# Minibinder variants against a SigE family sigma factor

The target was a SigE family RNA polymerase sigma factor from Micrococcales, possibly one domain of the protein: MRAETDVEFAEYVRARQQQFLRAAYLVCGDAHLAEDLLQQALVKLALRWDKIRGEHPDAFVRRVLFRDAISAWRRTRREHVGLDETVYAAGSPQQAGGPGAPLPGAAEARVEDRVGGRVDLVRALMGLTVKQRAVLVLRYFEDRSEGETADLLGVSVGTVKSQTSAALARLRAIAPSLEPTLSGREPS

The starting design was a 64-residue, three-helix minibinder: SKEEKYLEKAKETARRQVEEALEEAKGDAGSEDTIADLKILYKIVVDMFYLFYMDDEDFDKFFQ

Predicted starting complex, target first:
Amino acid sequence: MRAETDVEFAEYVRARQQQFLRAAYLVCGDAHLAEDLLQQALVKLALRWDKIRGEHPDAFVRRVLFRDAISAWRRTRREHVGLDETVYAAGSPQQAGGPGAPLPGAAEARVEDRVGGRVDLVRALMGLTVKQRAVLVLRYFEDRSEGETADLLGVSVGTVKSQTSAALARLRAIAPSLEPTLSGREPS
Amino acid sequence: SKEEKYLEKAKETARRQVEEALEEAKGDAGSEDTIADLKILYKIVVDMFYLFYMDDEDFDKFFQ
Repeated sequence: MRAETDVEFAEYVRARQQQFLRAAYLVCGDAHLAEDLLQQALVKLALRWDKIRGEHPDAFVRRVLFRDAISAWRRTRREHVGLDETVYAAGSPQQAGGPGAPLPGAAEARVEDRVGGRVDLVRALMGLTVKQRAVLVLRYFEDRSEGETADLLGVSVGTVKSQTSAALARLRAIAPSLEPTLSGREPS
Repeated sequence: SKEEKYLEKAKETARRQVEEALEEAKGDAGSEDTIADLKILYKIVVDMFYLFYMDDEDFDKFFQ
């Protein structure tokens, strides 16, 4: 029916979908979930393409992706690890003799420290809350202003500032474990 | 190599995005903690753009 519009939408998606997938992955930390979130966001865009194509389709997709990633990540995290969000948000893996909990070091995938920087990037980002990750990704990966980030996430600019500060403080707390890995990404 | 090109482009992009904030922080006496935070942020942002600049085949391998 709208053959020219359908071709335009397909071209838009082809040009953009990998960058959106990468942004979703950085926030949610799961490749399968990132693909699912992107597909859902693109369906929503397709239904509104005629209206949105002349405005800000990138902003629409980002808004859907990041808001849905936060919600889905919280559900997936609880289902996957069986812990509530408050325990994980404490930012410490100290299950100091928790009820029937496995030994923390025995269950972790230590091999990734030897394979490359992939685990180190994921480890750094997973040390943040999902909201902190979303703020950093929007601000510095997507190069959005504080105001644009606030609009996309549905929070105040003050919240964006405080989450940025909290994210940096948390990264500083885990920096000793990251420092050799981040430096090992250099070409020399 | 492709990896070196991705990293070089990622560093250039990250420098542009973080360098202005870092220069402003350097001009503020007593901002050593802020400078340290921005240096850590720079390293993370480089890794984010490295993933951004990978072609699709390399990115798929990175995912496995």

The target site was mostly helical. It included hydrophobic residues such as Leu121, Tyr140, Phe141, Leu168 and Leu171, basic Arg22 and Arg172, and polar groups from Gln19 and the loop residue Asp143.

All structures and binding effects here were computed, and none was tested by experiment. Each trial mutated the binder and was compared with the baseline, the best design up to that point.

## Trial 1: Phe52→Leu

Phe52, on helix 2, had no assignable contacts because the starting design could not be placed reliably on the target. With leucine there, the variant came out about level in the prediction, and the baseline stayed. Exchanging one hydrophobic side chain for a smaller one left the placement unresolved.

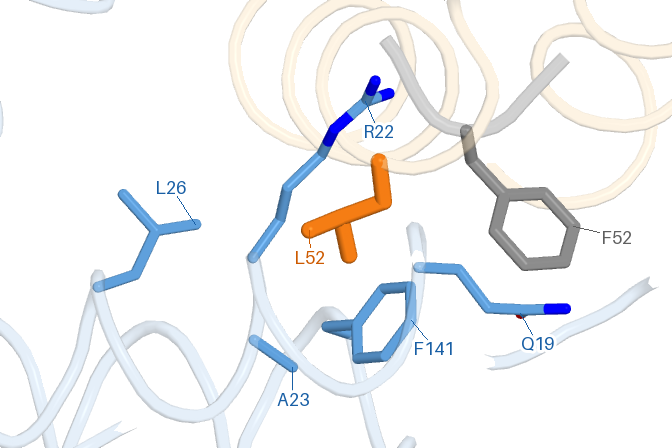
Phe52→Leu, with the old side chain in gray, the new one in orange, and target residues including Gln19, Arg22 and Phe141 in blue. Here and below, any dashes link polar atoms that lie close in one sampled model; the text counts only contacts that most of the models share.

## Trial 2: Leu7→Gly/Lys43→Glu/Gln64→Ile

These mutations fell in helix 1, helix 2 and the C-terminal tail, all without known partners. The variant came out behind in the prediction and was dropped. It had no dependable pose to explain why, although glycine generally destabilizes helices.

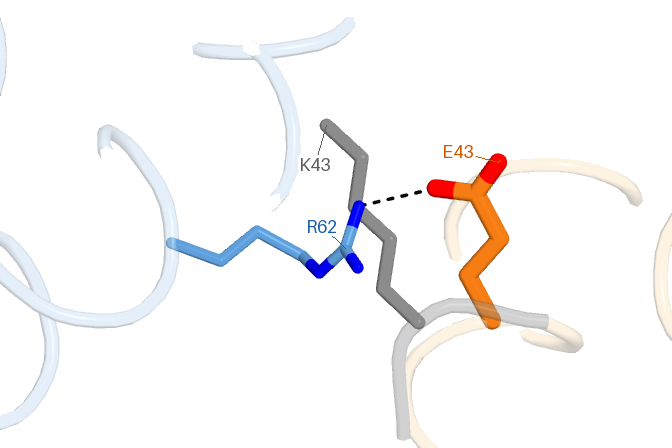
Lys43→Glu with target Arg62, the old binder overlaid on the new pose.

## Trial 3: Gln17→His/Lys43→Pro/Asp47→Leu

Gln17 on helix 1 and Lys43 and Asp47 on helix 2 likewise had no defined contacts. The prediction hardly moved, and the baseline was kept. Placement remained uncertain, so the tie said little about whether a bound helix 2 could tolerate proline.

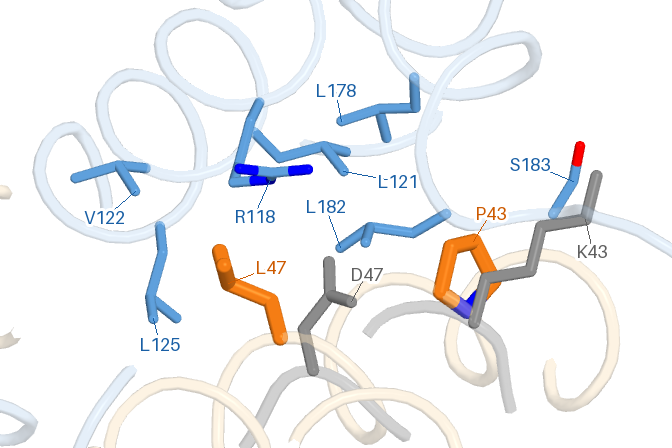
Asp47→Leu and Lys43→Pro with target residues including Arg118, Leu121 and Leu178.

## Trial 4: Phe49→Asp/Phe59→Ser/Phe62→Glu

Three phenylalanines on helices 2 and 3, their partners unknown, became polar or acidic. This put the variant behind in the prediction, and it was set aside. No reliable contacts emerged, but losing three rings may have weakened hydrophobic packing.

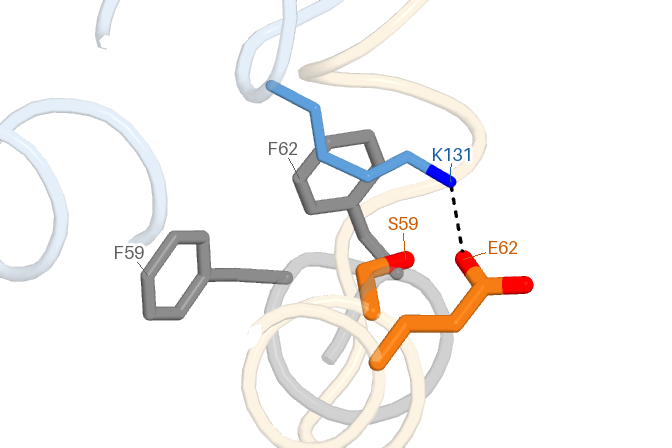
Phe62→Glu and Phe59→Ser with target Lys131, the old binder overlaid on the new pose.

## Trial 5: Phe52→Lys

Phe52, near the end of helix 2 and still without defined contacts, became lysine. The variant came out far ahead in the prediction and became the baseline.

The binder now had a well-defined pose. The backbone of Lys52 hydrogen-bonded to target Gln19 and Arg22, while its side chain lay against target Phe141 and bonded to that residue's backbone. Lysine probably suited the spot because its flexible stem can pack while its tip donates a hydrogen bond, which phenylalanine and leucine side chains cannot offer.

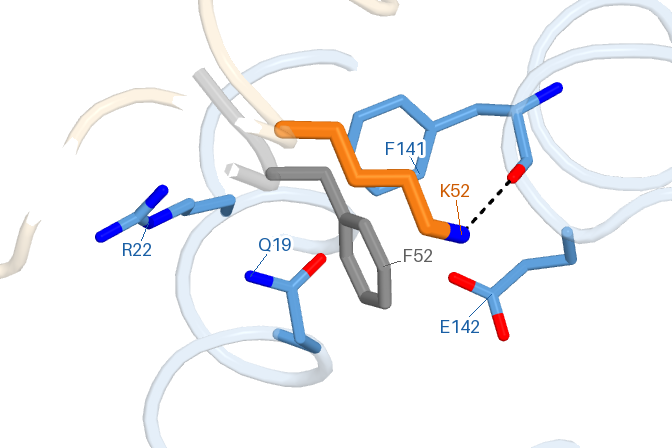
Phe52→Lys with target Gln19, Arg22, Phe141 and Glu142.

## Trial 6: Leu7→Tyr/Leu41→Asp/Gln64→Arg

Leu41 on helix 2 had rested against target Tyr140, Leu7 had grazed target Arg118, and Gln64 had no lasting partner. The predicted result was roughly a tie, leaving the baseline in place.

In a shifted pose, Tyr7 reached target Leu182, and Asp41 met target Leu168 and formed a salt bridge with target Arg172. That charge pair may have offset the lost leucine packing.

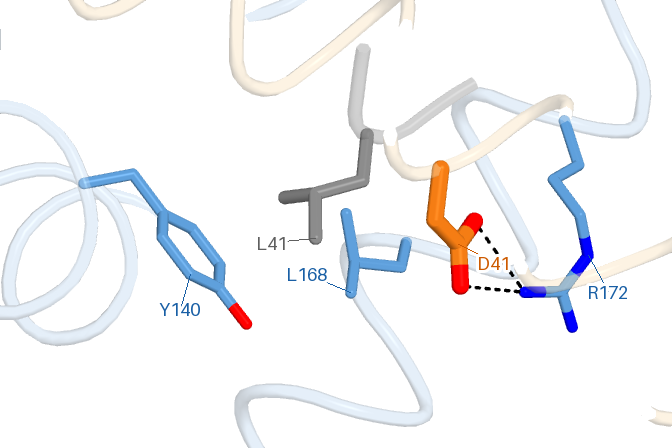
Leu41→Asp with target Tyr140, Leu168 and Arg172.

## Trial 7: Leu41→Tyr/Phe49→Met/Tyr50→Ser

Along helix 2, Leu41, Phe49 and Tyr50 had touched target Tyr140, Phe141 and Arg118, respectively. The prediction placed this variant far behind, and it was discarded.

Tyr41 still met target Tyr140, but Met49 and Ser50 held no consistent contacts, and the binder moved. Loss of the two aromatic contacts or added bulk at position 41 could have been responsible.

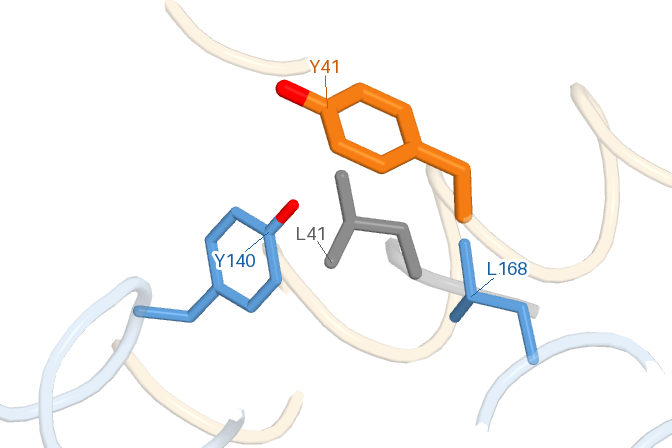
Leu41→Tyr with target Tyr140 and Leu168.

## Trial 8: Gln17→His/Asp33→Glu/Phe49→Lys

Gln17 had lain against target Tyr140, hydrogen-bonding to its backbone and to target Asp143. On helix 2, Asp33 had brushed target Arg172, and Phe49 had leaned on target Phe141. Together the mutations came out far ahead in the prediction, and all three joined Lys52 in the baseline.

Lys49 kept the packing against target Phe141 and added a hydrogen bond to its backbone. It also formed a salt bridge with target Asp143, while binder Arg16 lost its own. His17 retained the packing on target Tyr140 and the bond to Asp143, and Glu33 stayed peripheral. The new polar contacts of Lys49 offered the likeliest explanation, though no variant isolated that mutation.

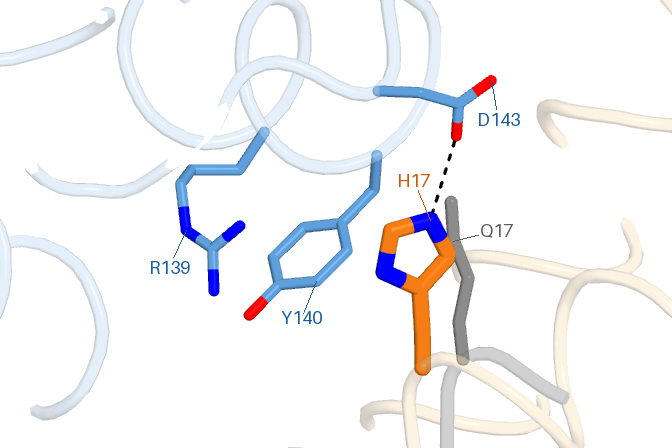
Gln17→His with target Arg139, Tyr140 and Asp143.

## Trial 9: Lys61→Arg

Lys61 on helix 3 had made no persistent contact with the target. Arginine left the design far behind in the prediction and was not kept. The binder could no longer be placed reliably, a result the contacts did not explain.

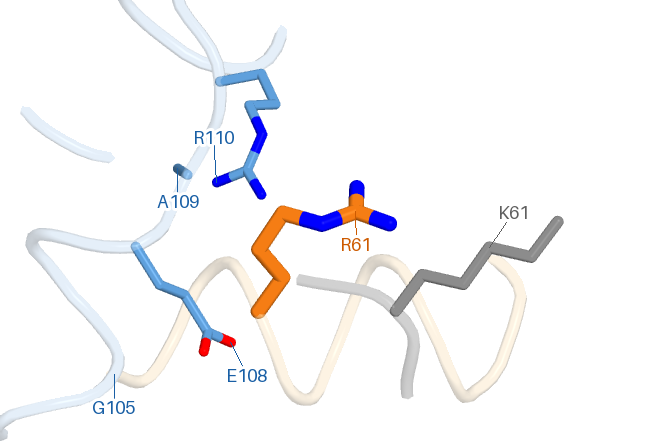
Lys61→Arg overlaid on the earlier design's pose, with target Gly105, Glu108, Ala109 and Arg110.

## Trial 10: Glu24→Leu/Leu41→Trp/Asp56→Gln

Glu24 on helix 1 had sat near the like-charged target Glu146, and Leu41 had touched target Tyr140 and Leu168. Asp56 on helix 3 had contacted target Gln18 and formed a salt bridge with target Arg22. The variant fell far behind in the prediction and was dropped.

No dependable pose remained. Tryptophan may have been too large for position 41, and neutral Gln56 could not have preserved the salt bridge.

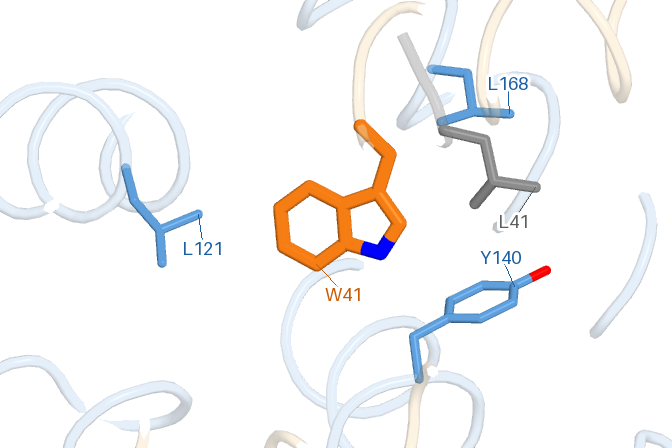
Leu41→Trp overlaid on the earlier design's pose, with target Leu121, Tyr140 and Leu168.

## Trial 11: Glu24→Lys

This mutation reversed the charge of Glu24, which had lain close to target Glu146. Variant and baseline came out about even in the prediction, so glutamate stayed. Lys24 formed a salt bridge with target Glu146 but also approached target Arg139, apparently trading one repulsion for another.

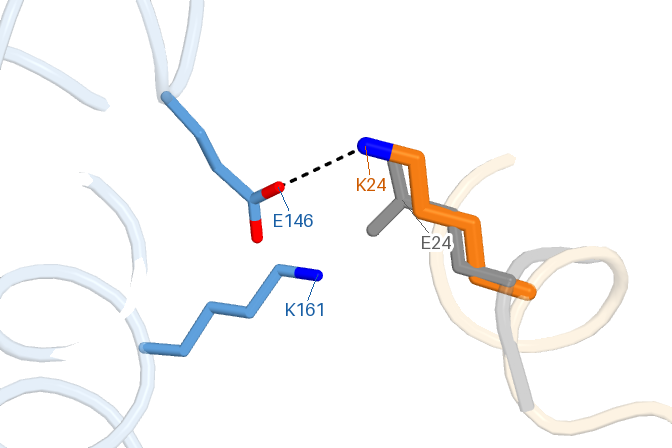
Glu24→Lys with target Glu146 and Lys161.

## Trial 12: Leu41→Gln/Phe59→Asn/Phe63→Glu

Leu41 had contacted target Tyr140 and Leu168. On helix 3, Phe59 had rested on target Arg22, and Phe63 on target Tyr25 and Arg118. In the prediction the combination finished far behind, and the baseline stood.

Gln41 kept both neighbors and hydrogen-bonded to target Tyr140, but Asn59 and Glu63 disengaged. The pose shifted, and binder Lys49 lost its bond to the target Phe141 backbone. The helix 3 rings had probably helped hold the binder in position.

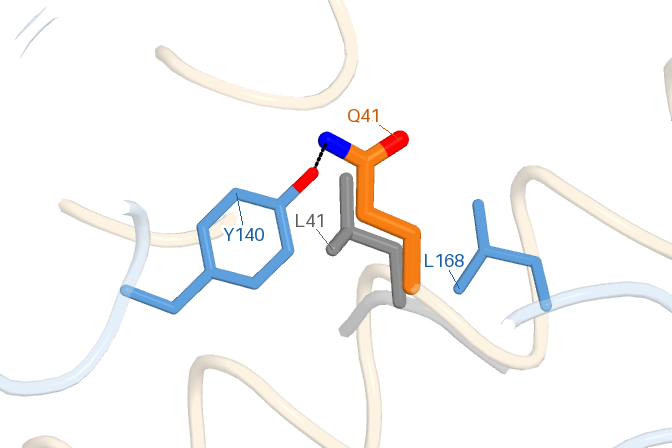
Leu41→Gln with target Tyr140 and Leu168.

## Trial 13: Glu3→Asn/Glu24→Asp/Leu41→Tyr

Glu3 on helix 1 had no regular partner, Glu24 had been near target Glu146, and Leu41 had lain against target Tyr140 and Leu168. This variant came out far behind in the prediction and was not carried forward.

Neither Asn3 nor Asp24 engaged the target, and Tyr41 kept only target Tyr140. Nearby, binder Ala36, Asp37 and Ile40 lost their packing against target Arg172, Leu168 and Leu171, respectively. This suggested that the larger ring pushed that stretch of helix 2 away.

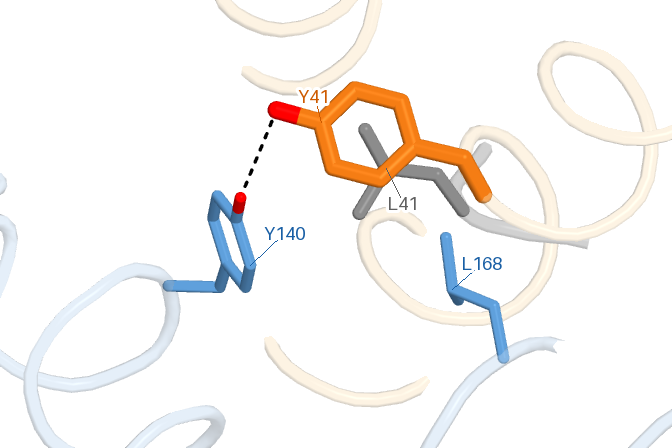
Leu41→Tyr with target Tyr140 and Leu168.

## Trial 14: Asp47→Leu/Lys52→Gln/Phe63→Leu

Asp47 had touched target Leu121, Lys52 had linked target Gln19, Arg22 and Phe141, and Phe63 had met target Tyr25 and Arg118. The prediction was essentially unchanged, and the baseline was retained.

Gln52 reproduced the contacts of lysine, suggesting that a flexible hydrogen-bond donor mattered more there than charge. Leu47 still touched target Leu121, and Leu63 lay against target Tyr25 and Ala31, plausibly preserving enough hydrophobic contact.

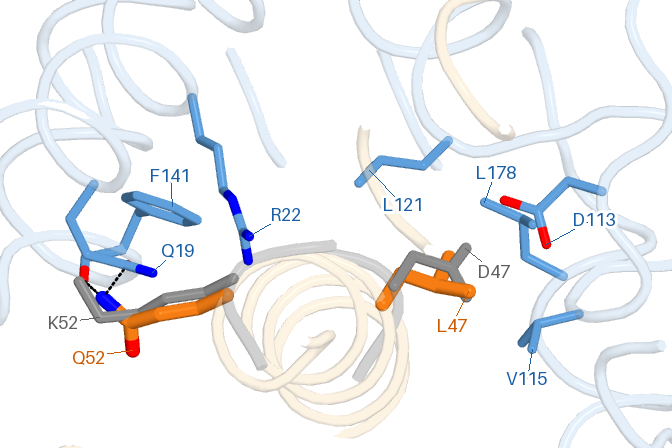
Lys52→Gln and Asp47→Leu with target residues including Gln19, Arg22, Leu121 and Phe141.

## Trial 15: Lys43→Tyr

Lys43 on helix 2 had rested against target Leu178. Tyrosine came out about level in the prediction and was not adopted. It made no lasting target contact, while binder Tyr50 gained packing against target Arg118 and Lys52 gained a bond to target Gln19. The lost contact was probably minor or compensated.

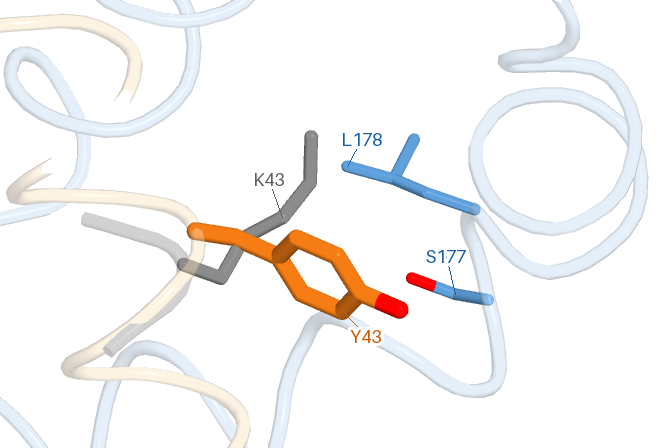
Lys43→Tyr with target Ser177 and Leu178.

## Trial 16: His17→Tyr/Lys52→Arg/Asp56→Lys

His17 had engaged target Tyr140 and Asp143, Lys52 had bonded to target Gln19, Arg22 and Phe141, and Asp56 had touched target Gln18 and paired with Arg22. The variant landed far behind in the prediction and was discarded.

Its placement became uncertain. Lys56 may have repelled target Arg22, and the bulkier Tyr17 and Arg52 may have fitted poorly, but these effects could not be separated.

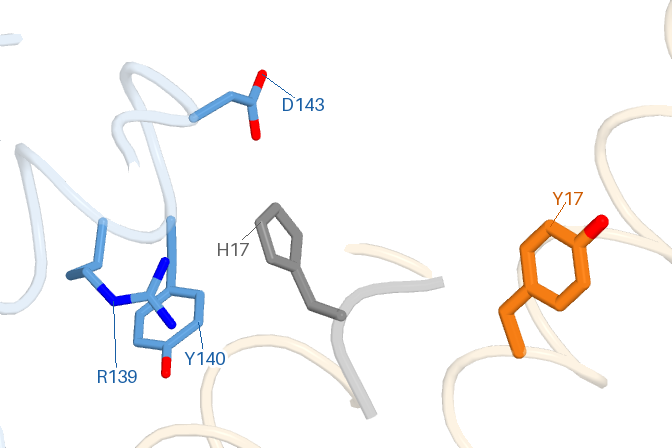
His17→Tyr overlaid on the earlier design's pose, with target Arg139, Tyr140 and Asp143.

## The design with Gln17→His/Asp33→Glu/Phe49→Lys/Phe52→Lys

The best design came from trial 8 and finished far ahead of the start in the prediction: SKEEKYLEKAKETARRHVEEALEEAKGDAGSEETIADLKILYKIVVDMKYLKYMDDEDFDKFFQ

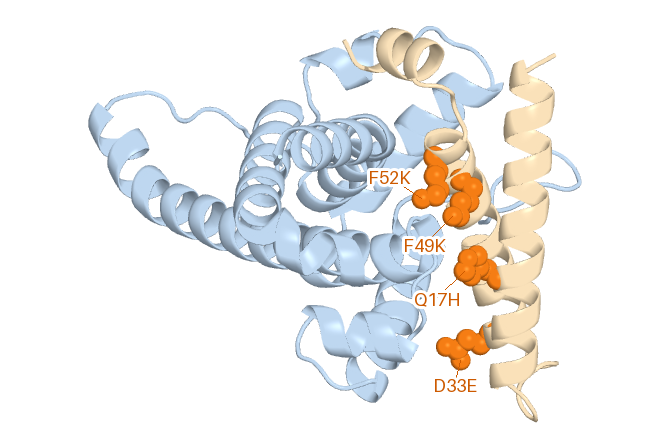
The whole complex, with the target in pale blue, the binder in pale orange, and side chains that differ from the start as orange spheres.

## What the target wants from a binder

The predictions favored flexible hydrogen-bond donors facing the backbone of target Phe141. At binder position 52, lysine gave the only gain traced to a single mutation, and glutamine appeared to substitute, whereas designs with phenylalanine or leucine lacked a reliable pose. Binder Lys49 and His17, introduced together, both engaged target Asp143.

Helix 2 carried the hydrophobic center of the modeled interface. Binder Met48 touched target Leu121, Leu125, Leu136, Val137, Tyr140 and Phe141, supported by binder Ile40, Ile44 and Val45, though none of these four was varied. Position 41 accommodated leucine or, in one combination, aspartate paired with target Arg172. On helix 3, the predictions favored an acid at 56 opposite target Arg22 and hydrophobic side chains at 59 and 63.

The predictions disfavored aromatic residues at 41, loss of the acid at 56, and polar replacements at 59 and 63, each seen only alongside other mutations. Lys61→Arg alone carried a large, unexplained predicted penalty, while Glu24→Lys and Lys43→Tyr made little difference.